The starting design was a nanobody directed against a bacterial anti-sigma factor antagonist. How it sat on that target was uncertain, as the modelling gave it no dependable placement.

Target sequence: MQVQLEAYGHWQVIRVSGQIDSKTVGELRDFIDTELKPSQPVALELTDVPFMSSAGLRTLLTLQRKTQDMGVDLVLIGVADDIADTMKVTGFYQFFTVYDSLQAIPGA

Starting nanobody: QWQLVESGGGLVQAGGSLRLSCTASGFTFSDHYIGWYRQTAGNEREWVAFISPYGSANYADSVKGRFTISRDNAKNTVYLQMNSLKPEDTAVYYCATSDLTDDEIRIYWGQGTPVTVSS

The two are predicted to dock like this:
Amino acid sequence: MQVQLEAYGHWQVIRVSGQIDSKTVGELRDFIDTELKPSQPVALELTDVPFMSSAGLRTLLTLQRKTQDMGVDLVLIGVADDIADTMKVTGFYQFFTVYDSLQAIPGA
Amino acid sequence: QWQLVESGGGLVQAGGSLRLSCTASGFTFSDHYIGWYRQTAGNEREWVAFISPYGSANYADSVKGRFTISRDNAKNTVYLQMNSLKPEDTAVYYCATSDLTDDEIRIYWGQGTPVTVSS
């Protein structure tokens, strides 16, 4: 799994590639803890993430709480259909705003 | 070991109110998202409301403004206050939580509490 920070307009983009599970999620969690800029909205780019385990979902929920505490928006980009289906079945989908691409974000 | 027990269902006239309870045991309740779902005969379970460990709540469009989800972490209990009930709200109501401690996602359901709203 690889993770990097990019800029898209006023959005800080966390780009993740590869599988997010209990063995890899530590890298994403550490990146969020050390690299997120305060007072900027966050886009989590997941287009290159084919699979996300429950550990990945926990990290998304932690990120949602963190951005809420920071008073900034969080959006998810490019969520694979099977990941989205899992989020809908568990009810977690309702806590996130999802777009197919960065260009789909309103006002970006 | 994880248990959820619903209560408070019953028969009520349209326009009336009911308060459902969901009491949890076997896990650290204060760390979990809890949801309410409902099911009519022959249909899939429908999500109704969800509450975060921090008290943030979300609702299905069909119940917004009429239903309120809340939690009491000291009692390991989630409530669903249902106001302005309609015959369409007739269903078996379930609470549920997800176990996210493993890589595999597991959903735990209560036994359900039936609600009937008469016209």

Every structure and every effect described here came from computed predictions, not from measurement. Residues are numbered sequentially along each chain, not by an antibody scheme. Substitutions always refer to the binder, and each candidate was built on the best design so far, called the template.

What the S52I/I105E/I107L candidate did to predicted binding, relative to the template, was reduce it. It made a small polar residue in CDR2 hydrophobic, put a charge into CDR3 and reshaped a nearby aliphatic side chain. Neither design could be placed reliably, so no contact explained the loss.

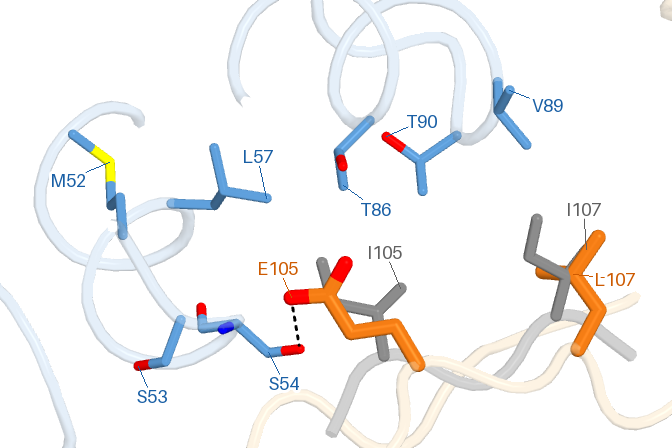
I105E and I107L near target Ser54, Leu57 and Val89, with old side chains in gray, new ones in orange and target residues in blue. Dashes in these pictures mark polar contacts in a single prediction; some don't hold up in repeat predictions, and the text doesn't count them.

The effect of E104R/I107P on modelled target engagement was a decline. It reversed a charge in CDR3 and introduced proline, which restricts the backbone. With the binder's position still unsettled, the cause remained open.

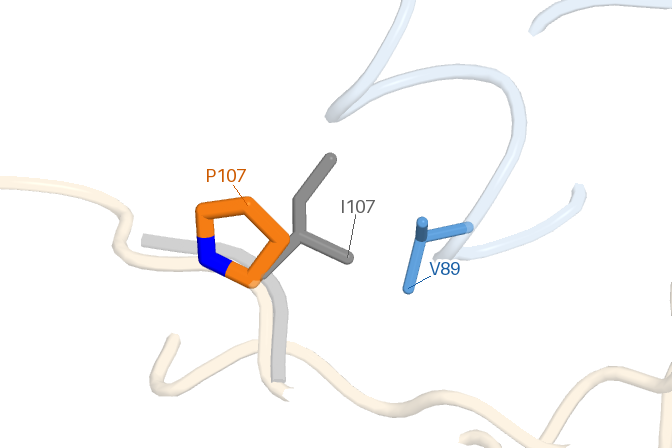
I107P beside target Val89, with the old binder laid onto the new pose.

N58L/L100W/D103N was expected to weaken binding. It added hydrophobic bulk to CDR2 and CDR3 and removed a negative charge, but produced no definite interface to interpret.

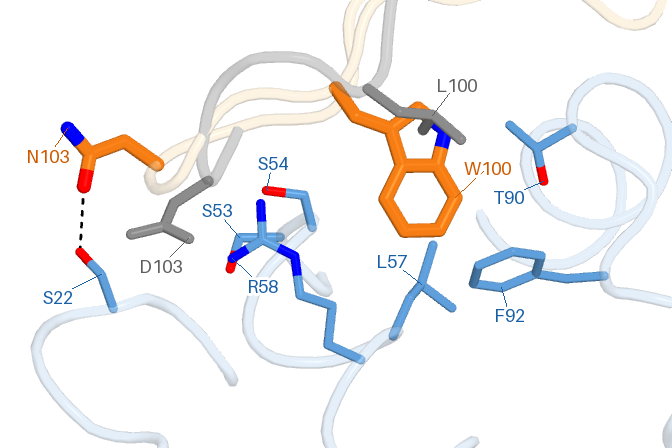
L100W and D103N with target Ser22, Ser54, Arg58 and Phe92, the old binder superimposed on the new pose.

What Y33F/A57T/S98T did to computed binding was lower it. The changes were modest, a hydroxyl removed in CDR1 and a threonine placed in each of the other loops. The placement stayed uncertain, and the starting design remained the template.

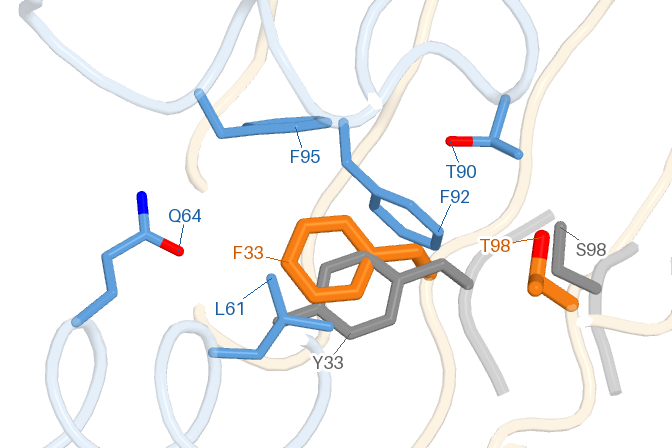
Y33F and S98T with target Leu61, Gln64, Thr90, Phe92 and Phe95.

The effect of S52N/Y54F/S56N on predicted engagement was an improvement, and this candidate became the template. The binder now had a well-defined position against a largely helical face of the target. In CDR2, Asn52 rested on target Phe95, Phe54 lay against target Arg65 and Gln68, and Asn56 grazed target Gln68 and Phe95. Arginine and glutamine have hydrocarbon stems that can support an aromatic ring, which may be why phenylalanine suited this spot. The three substitutions arrived together, however, so none could be credited alone.

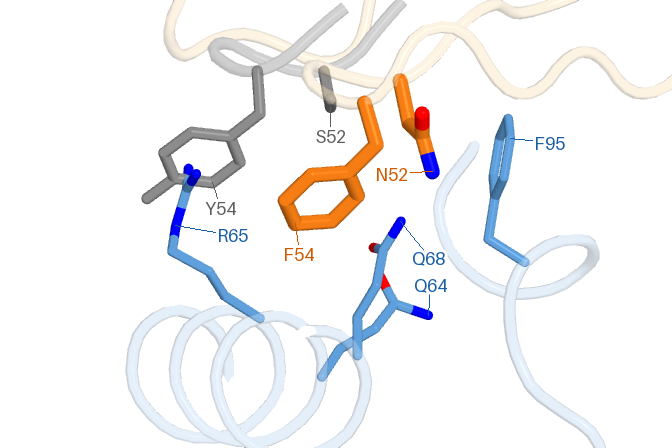
Y54F and S52N with target Gln64, Arg65, Gln68 and Phe95.

Y33W/I105L was predicted to weaken binding greatly. In the template, binder Tyr33 sat against target Leu61, Phe92 and Phe95 and hydrogen-bonded to target Gln64, while binder Ile105 touched target Ser54 and Leu57. The candidate had no dependable pose. Tryptophan may have been too large for the tyrosine's site, although the altered branching at position 105 could also have mattered.

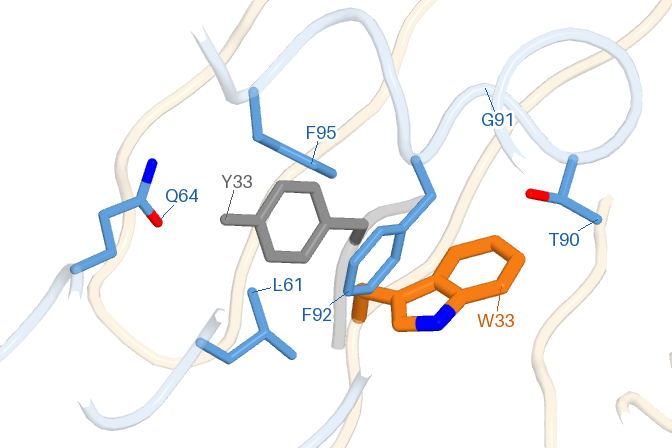
Y33W among target Leu61, Gln64, Phe92 and Phe95.

What L100W/I105S did to modelled binding was reduce it sharply. Binder Leu100, in CDR3, had nestled among target Ser54, Leu57, Arg58 and Phe92, with a backbone hydrogen bond to that arginine. Enlarging it while making Ile105 small and polar plausibly spoiled the fit to the patch they shared, and the binder could no longer be placed with confidence.

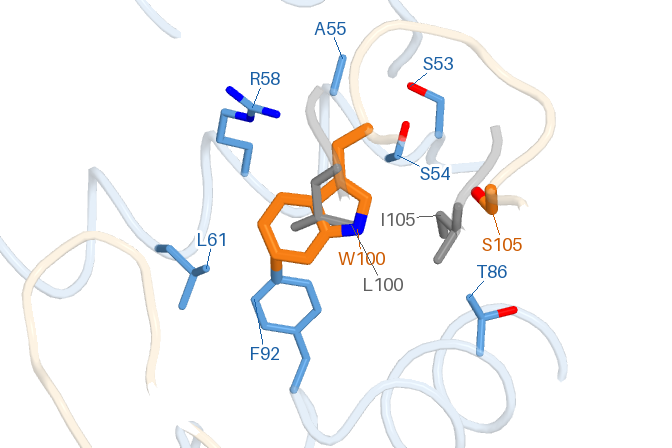
L100W and I105S with target Ser54, Arg58, Leu61 and Phe92.

The effect of Y33F/F54Y on computed engagement was a reduction. The pair removed the hydroxyl with which binder Tyr33 could bond to target Gln64 and restored one at binder position 54, beside target Arg65 and Gln68. The pose became uncertain, and either change could have been responsible.

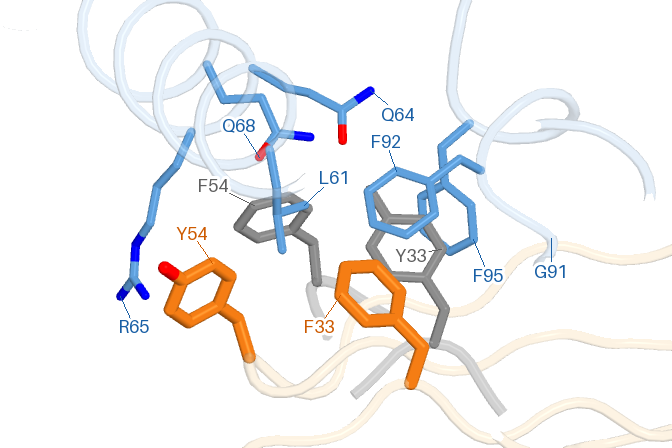
Y33F and F54Y with target Gln64, Arg65, Gln68 and Phe95.

Y33A/F50K/F54M was expected to weaken binding severely. It took away three aromatic rings that touched the target, including binder Phe50, which had leaned on target Gly91 and Phe95. No reliable placement survived, probably because so much packing surface was lost and a charged lysine faced a nonpolar patch.

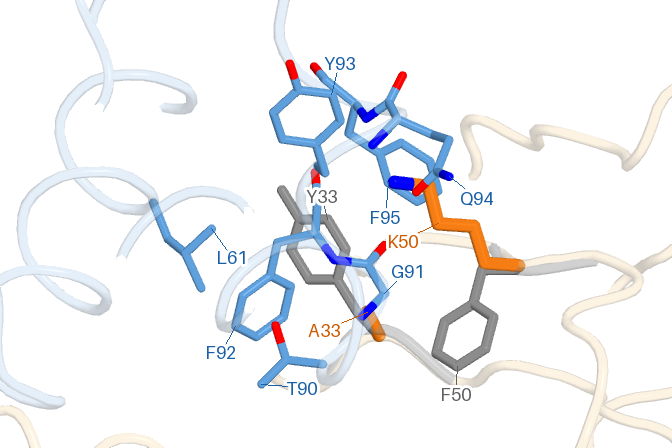
F50K and Y33A near target Gly91, Phe92 and Phe95, with the variant laid onto the earlier design's pose.

What Y33L/A57T did to predicted binding was improve it, and both substitutions were carried forward. Binder Leu33 gave up the tyrosine's hydrogen bond to target Gln64 and its contact with target Leu61, and fitted against target Gly91, Phe92 and Phe95. That hydrogen bond was evidently dispensable here. Binder Thr57, like the alanine before it, only brushed target Phe95.

Nearby, binder Phe50 gained contact with target Thr90 and Gln94 and binder Asn56 settled onto target Phe95, while binder Ile107 left target Val89. The smaller leucine may have let CDR2 seat more closely, though its contribution was not separated from the threonine's.

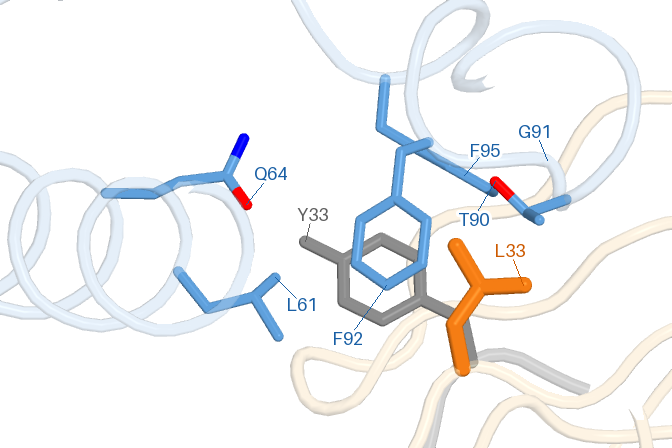
Y33L with target Leu61, Gln64, Gly91, Phe92 and Phe95.

The effect of F54Y/L100M on modelled engagement was a decrease. Binder Tyr54 kept the phenylalanine's contact with target Arg65 but exchanged target Gln64 for Leu61. Binder Met100 touched the same residues as the leucine had, while its backbone hydrogen bond moved from target Arg58 to Ser54. Such similar contacts did not clearly explain the loss.

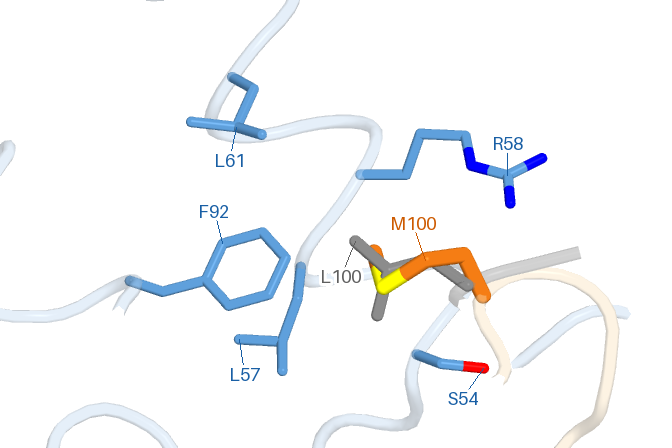
L100M among target Ser54, Leu57, Arg58 and Phe92.

N58A/E104R was predicted to strengthen binding, and it became the template. Binder Ala58 stayed against target Gln94 and Phe95 but lacked the asparagine's hydrogen bond to the Gln94 backbone. Binder Arg104 kept the backbone hydrogen bond to target Ser54 that the glutamate had made. No new contact accounted for the gain, although a polar group must shed water to form a hydrogen bond, so losing one need not be costly.

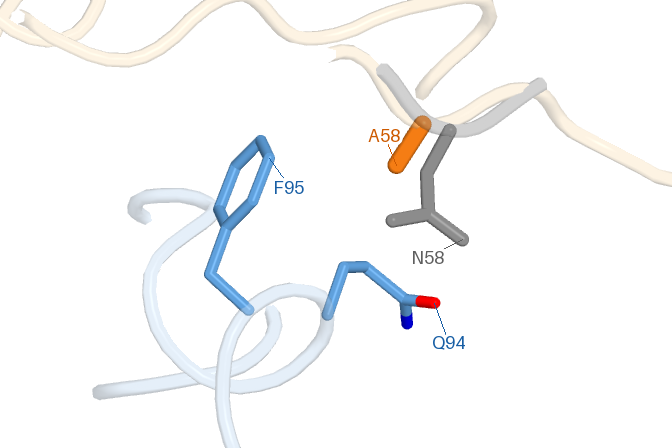
N58A beside target Gln94 and Phe95.

What N52S/L100M did to computed binding was reduce it. Binder Ser52 still touched target Phe95, but Met100 lost target Arg58, reached target Thr90 and again bonded through the backbone to target Ser54. Binder Phe54 slid from target Gln64 and Gln68 to Leu61, and binder Asp103 lost target Asp21. New contacts from binder Ser98 and Ile107 to target Thr90 and Val89 apparently did not compensate. Both methionine candidates had fared worse, hinting at a preference for leucine, but each carried a second substitution.

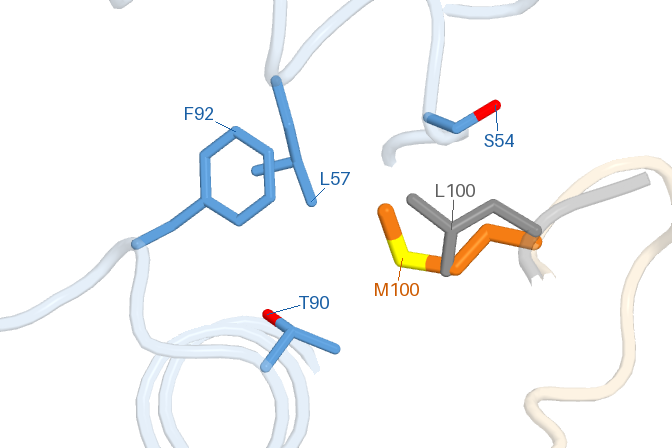
L100M with target Ser54, Leu57, Thr90 and Phe92, the old binder laid onto the new pose.

The effect of L33R/F54V/D102Y on predicted engagement was a steep fall, with no trustworthy pose remaining. Arginine brought a charge to where binder Leu33 had met two target phenylalanines, and valine offered less reach toward target Gln64, Arg65 and Gln68. Binder Asp102 had made a backbone hydrogen bond to target Ser54. Any of the three changes could have done harm.

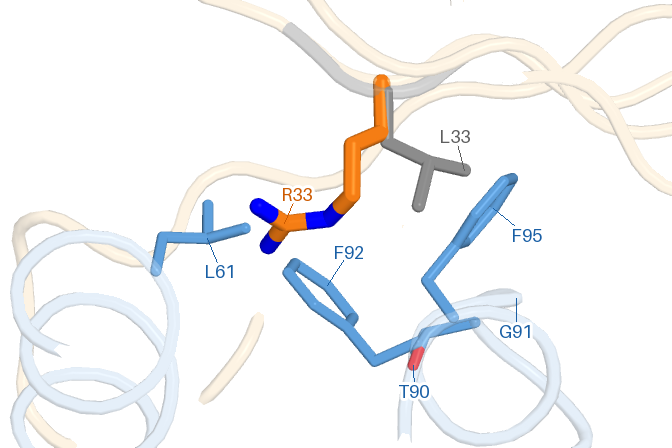
L33R near target Gly91, Phe92 and Phe95, with the variant superimposed on the earlier design's pose.

S98T was expected to strengthen binding, and it was kept. Binder Ser98, in CDR3, had scarcely reached target Thr90, whereas threonine packed against it, presumably through its extra methyl group. The loop also adjusted: binder Asp99 gained a backbone hydrogen bond to target Ser54, while binder Leu100 lost its packing with target Ser54 and Leu57 and its bond to target Arg58. Because the substitution was made alone, the net gain could be assigned to it.

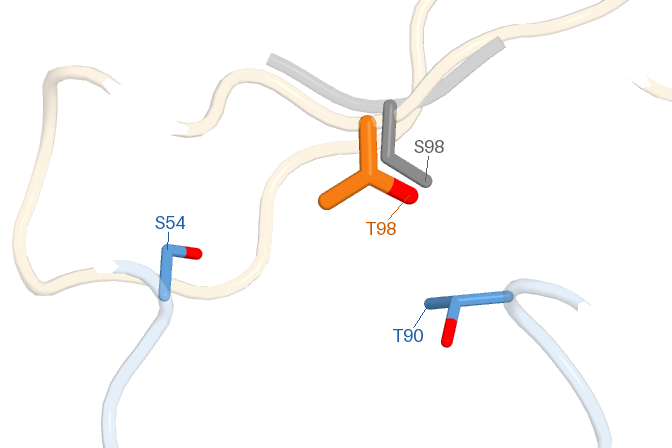
S98T with target Ser54 and Thr90.

What L33W did to modelled binding was reduce it drastically. The leucine's fit against target Gly91, Phe92 and Phe95 gave way to an undefined pose. This single change showed that tryptophan was poorly tolerated here, most likely because its rigid double ring was too bulky for the site.

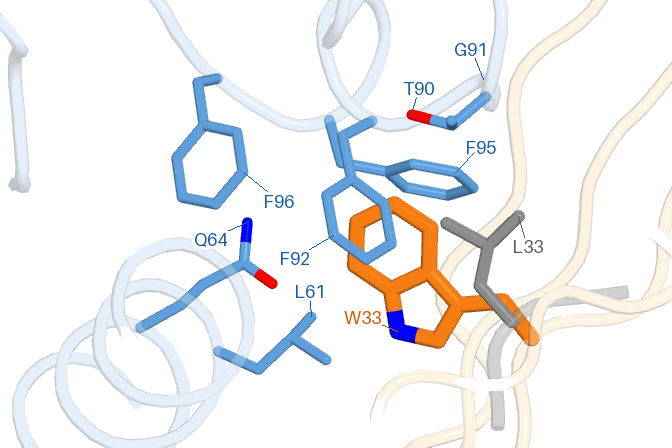
L33W among target Leu61, Gly91, Phe92 and Phe95.

The effect of I34M/D99R/R106E on computed engagement was an increase, and all three substitutions were retained. None of the new residues touched the target steadily, and binder position 99 lost its backbone bond to target Ser54. Binder Thr98, however, gained target Phe92, and binder Leu100 recovered target Leu57 and the backbone bond to target Arg58. Meanwhile binder Pro53 left target Leu61, and binder Asp103 stopped hydrogen-bonding to target Ser22. The benefit was probably indirect, perhaps arising from the shape of CDR3.

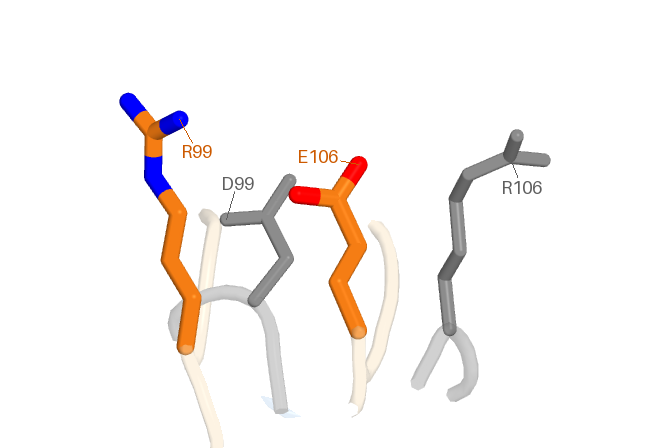
D99R and R106E on the binder, with no target residue close enough to be drawn.

F50N/L100D was predicted to weaken binding greatly. Binder Asn50 hydrogen-bonded to the backbone of target Gly91 and still touched target Phe95, but lost the ring's contacts with target Thr90 and Gln94. Binder Asp100 left target Leu57, Arg58 and Phe92, lying against target Ser53 and Ser54 and bonding to the backbone of target Ser54 and Ala55. The whole pose shifted, taking binder Phe54 away from target Gln64 and Gln68, and binder Thr98 away from target Phe92. The new hydrogen bonds seemed a poor exchange for hydrophobic packing.

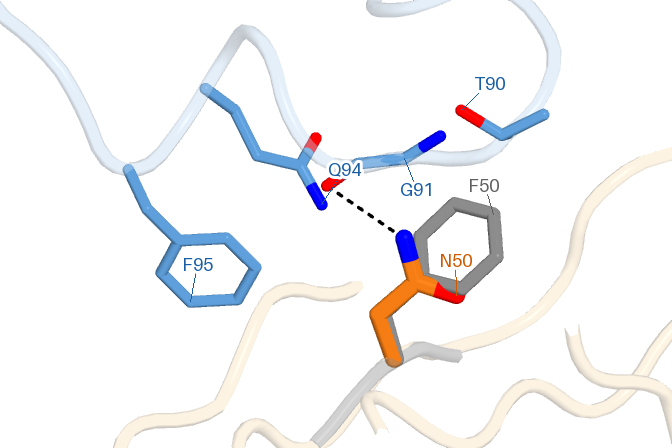
F50N with target Thr90, Gly91, Gln94 and Phe95, the old binder laid onto the new pose.

The best design was therefore the template carrying Y33L/I34M/S52N/Y54F/S56N/A57T/N58A/S98T/D99R/E104R/R106E. It had a confidently modelled interface and was predicted to bind far better than the starting nanobody.

Final sequence: QWQLVESGGGLVQAGGSLRLSCTASGFTFSDHLMGWYRQTAGNEREWVAFINPFGNTAYADSVKGRFTISRDNAKNTVYLQMNSLKPEDTAVYYCATTRLTDDRIEIYWGQGTPVTVSS

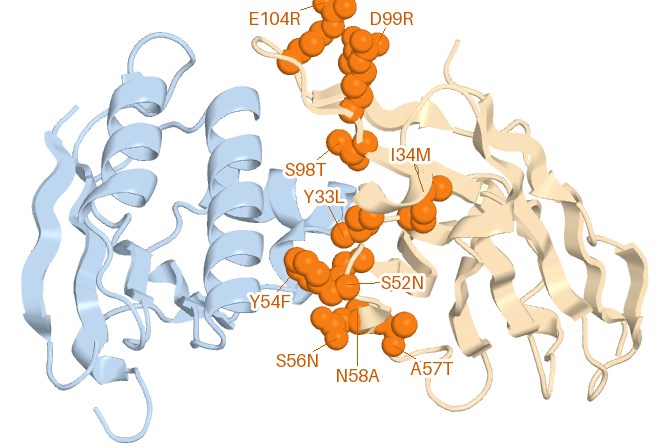
The whole final complex, with the target in pale blue, the binder in pale orange and the side chains that differ from the start as orange spheres.

The predictions favored a binder that covered the target's surface from Thr90 to Phe95 with closely fitting, largely nonpolar side chains. Binder Leu33 and Phe50 lay at its centre, Asn52, Asn56 and a small Ala58 gathered around target Phe95, and Thr98 met target Thr90 and Phe92. From the binder's framework, Trp47 rested on target Gln94 and Tyr37 bonded to the backbone of target Val89.

Along the target's Ser54 to Gln68 stretch, the favored design placed an aromatic Phe54 against target Gln64, Arg65 and Gln68, and aliphatic Leu100 and Ile105 against target Ser54 and Leu57. Backbone hydrogen bonds tied binder residues 100, 101, 102 and 104 to target Ser54 or Arg58, and binder Asp102 formed a salt bridge with that arginine.

The predictions disfavored tryptophan at binder position 33 most clearly. They also went against candidates with alanine, arginine or phenylalanine there, polar or charged residues at 50 or 105, or replacements for Phe54 or Leu100. Only S98T and L33W were tested alone, so the other preferences were inferences from substitutions made in groups.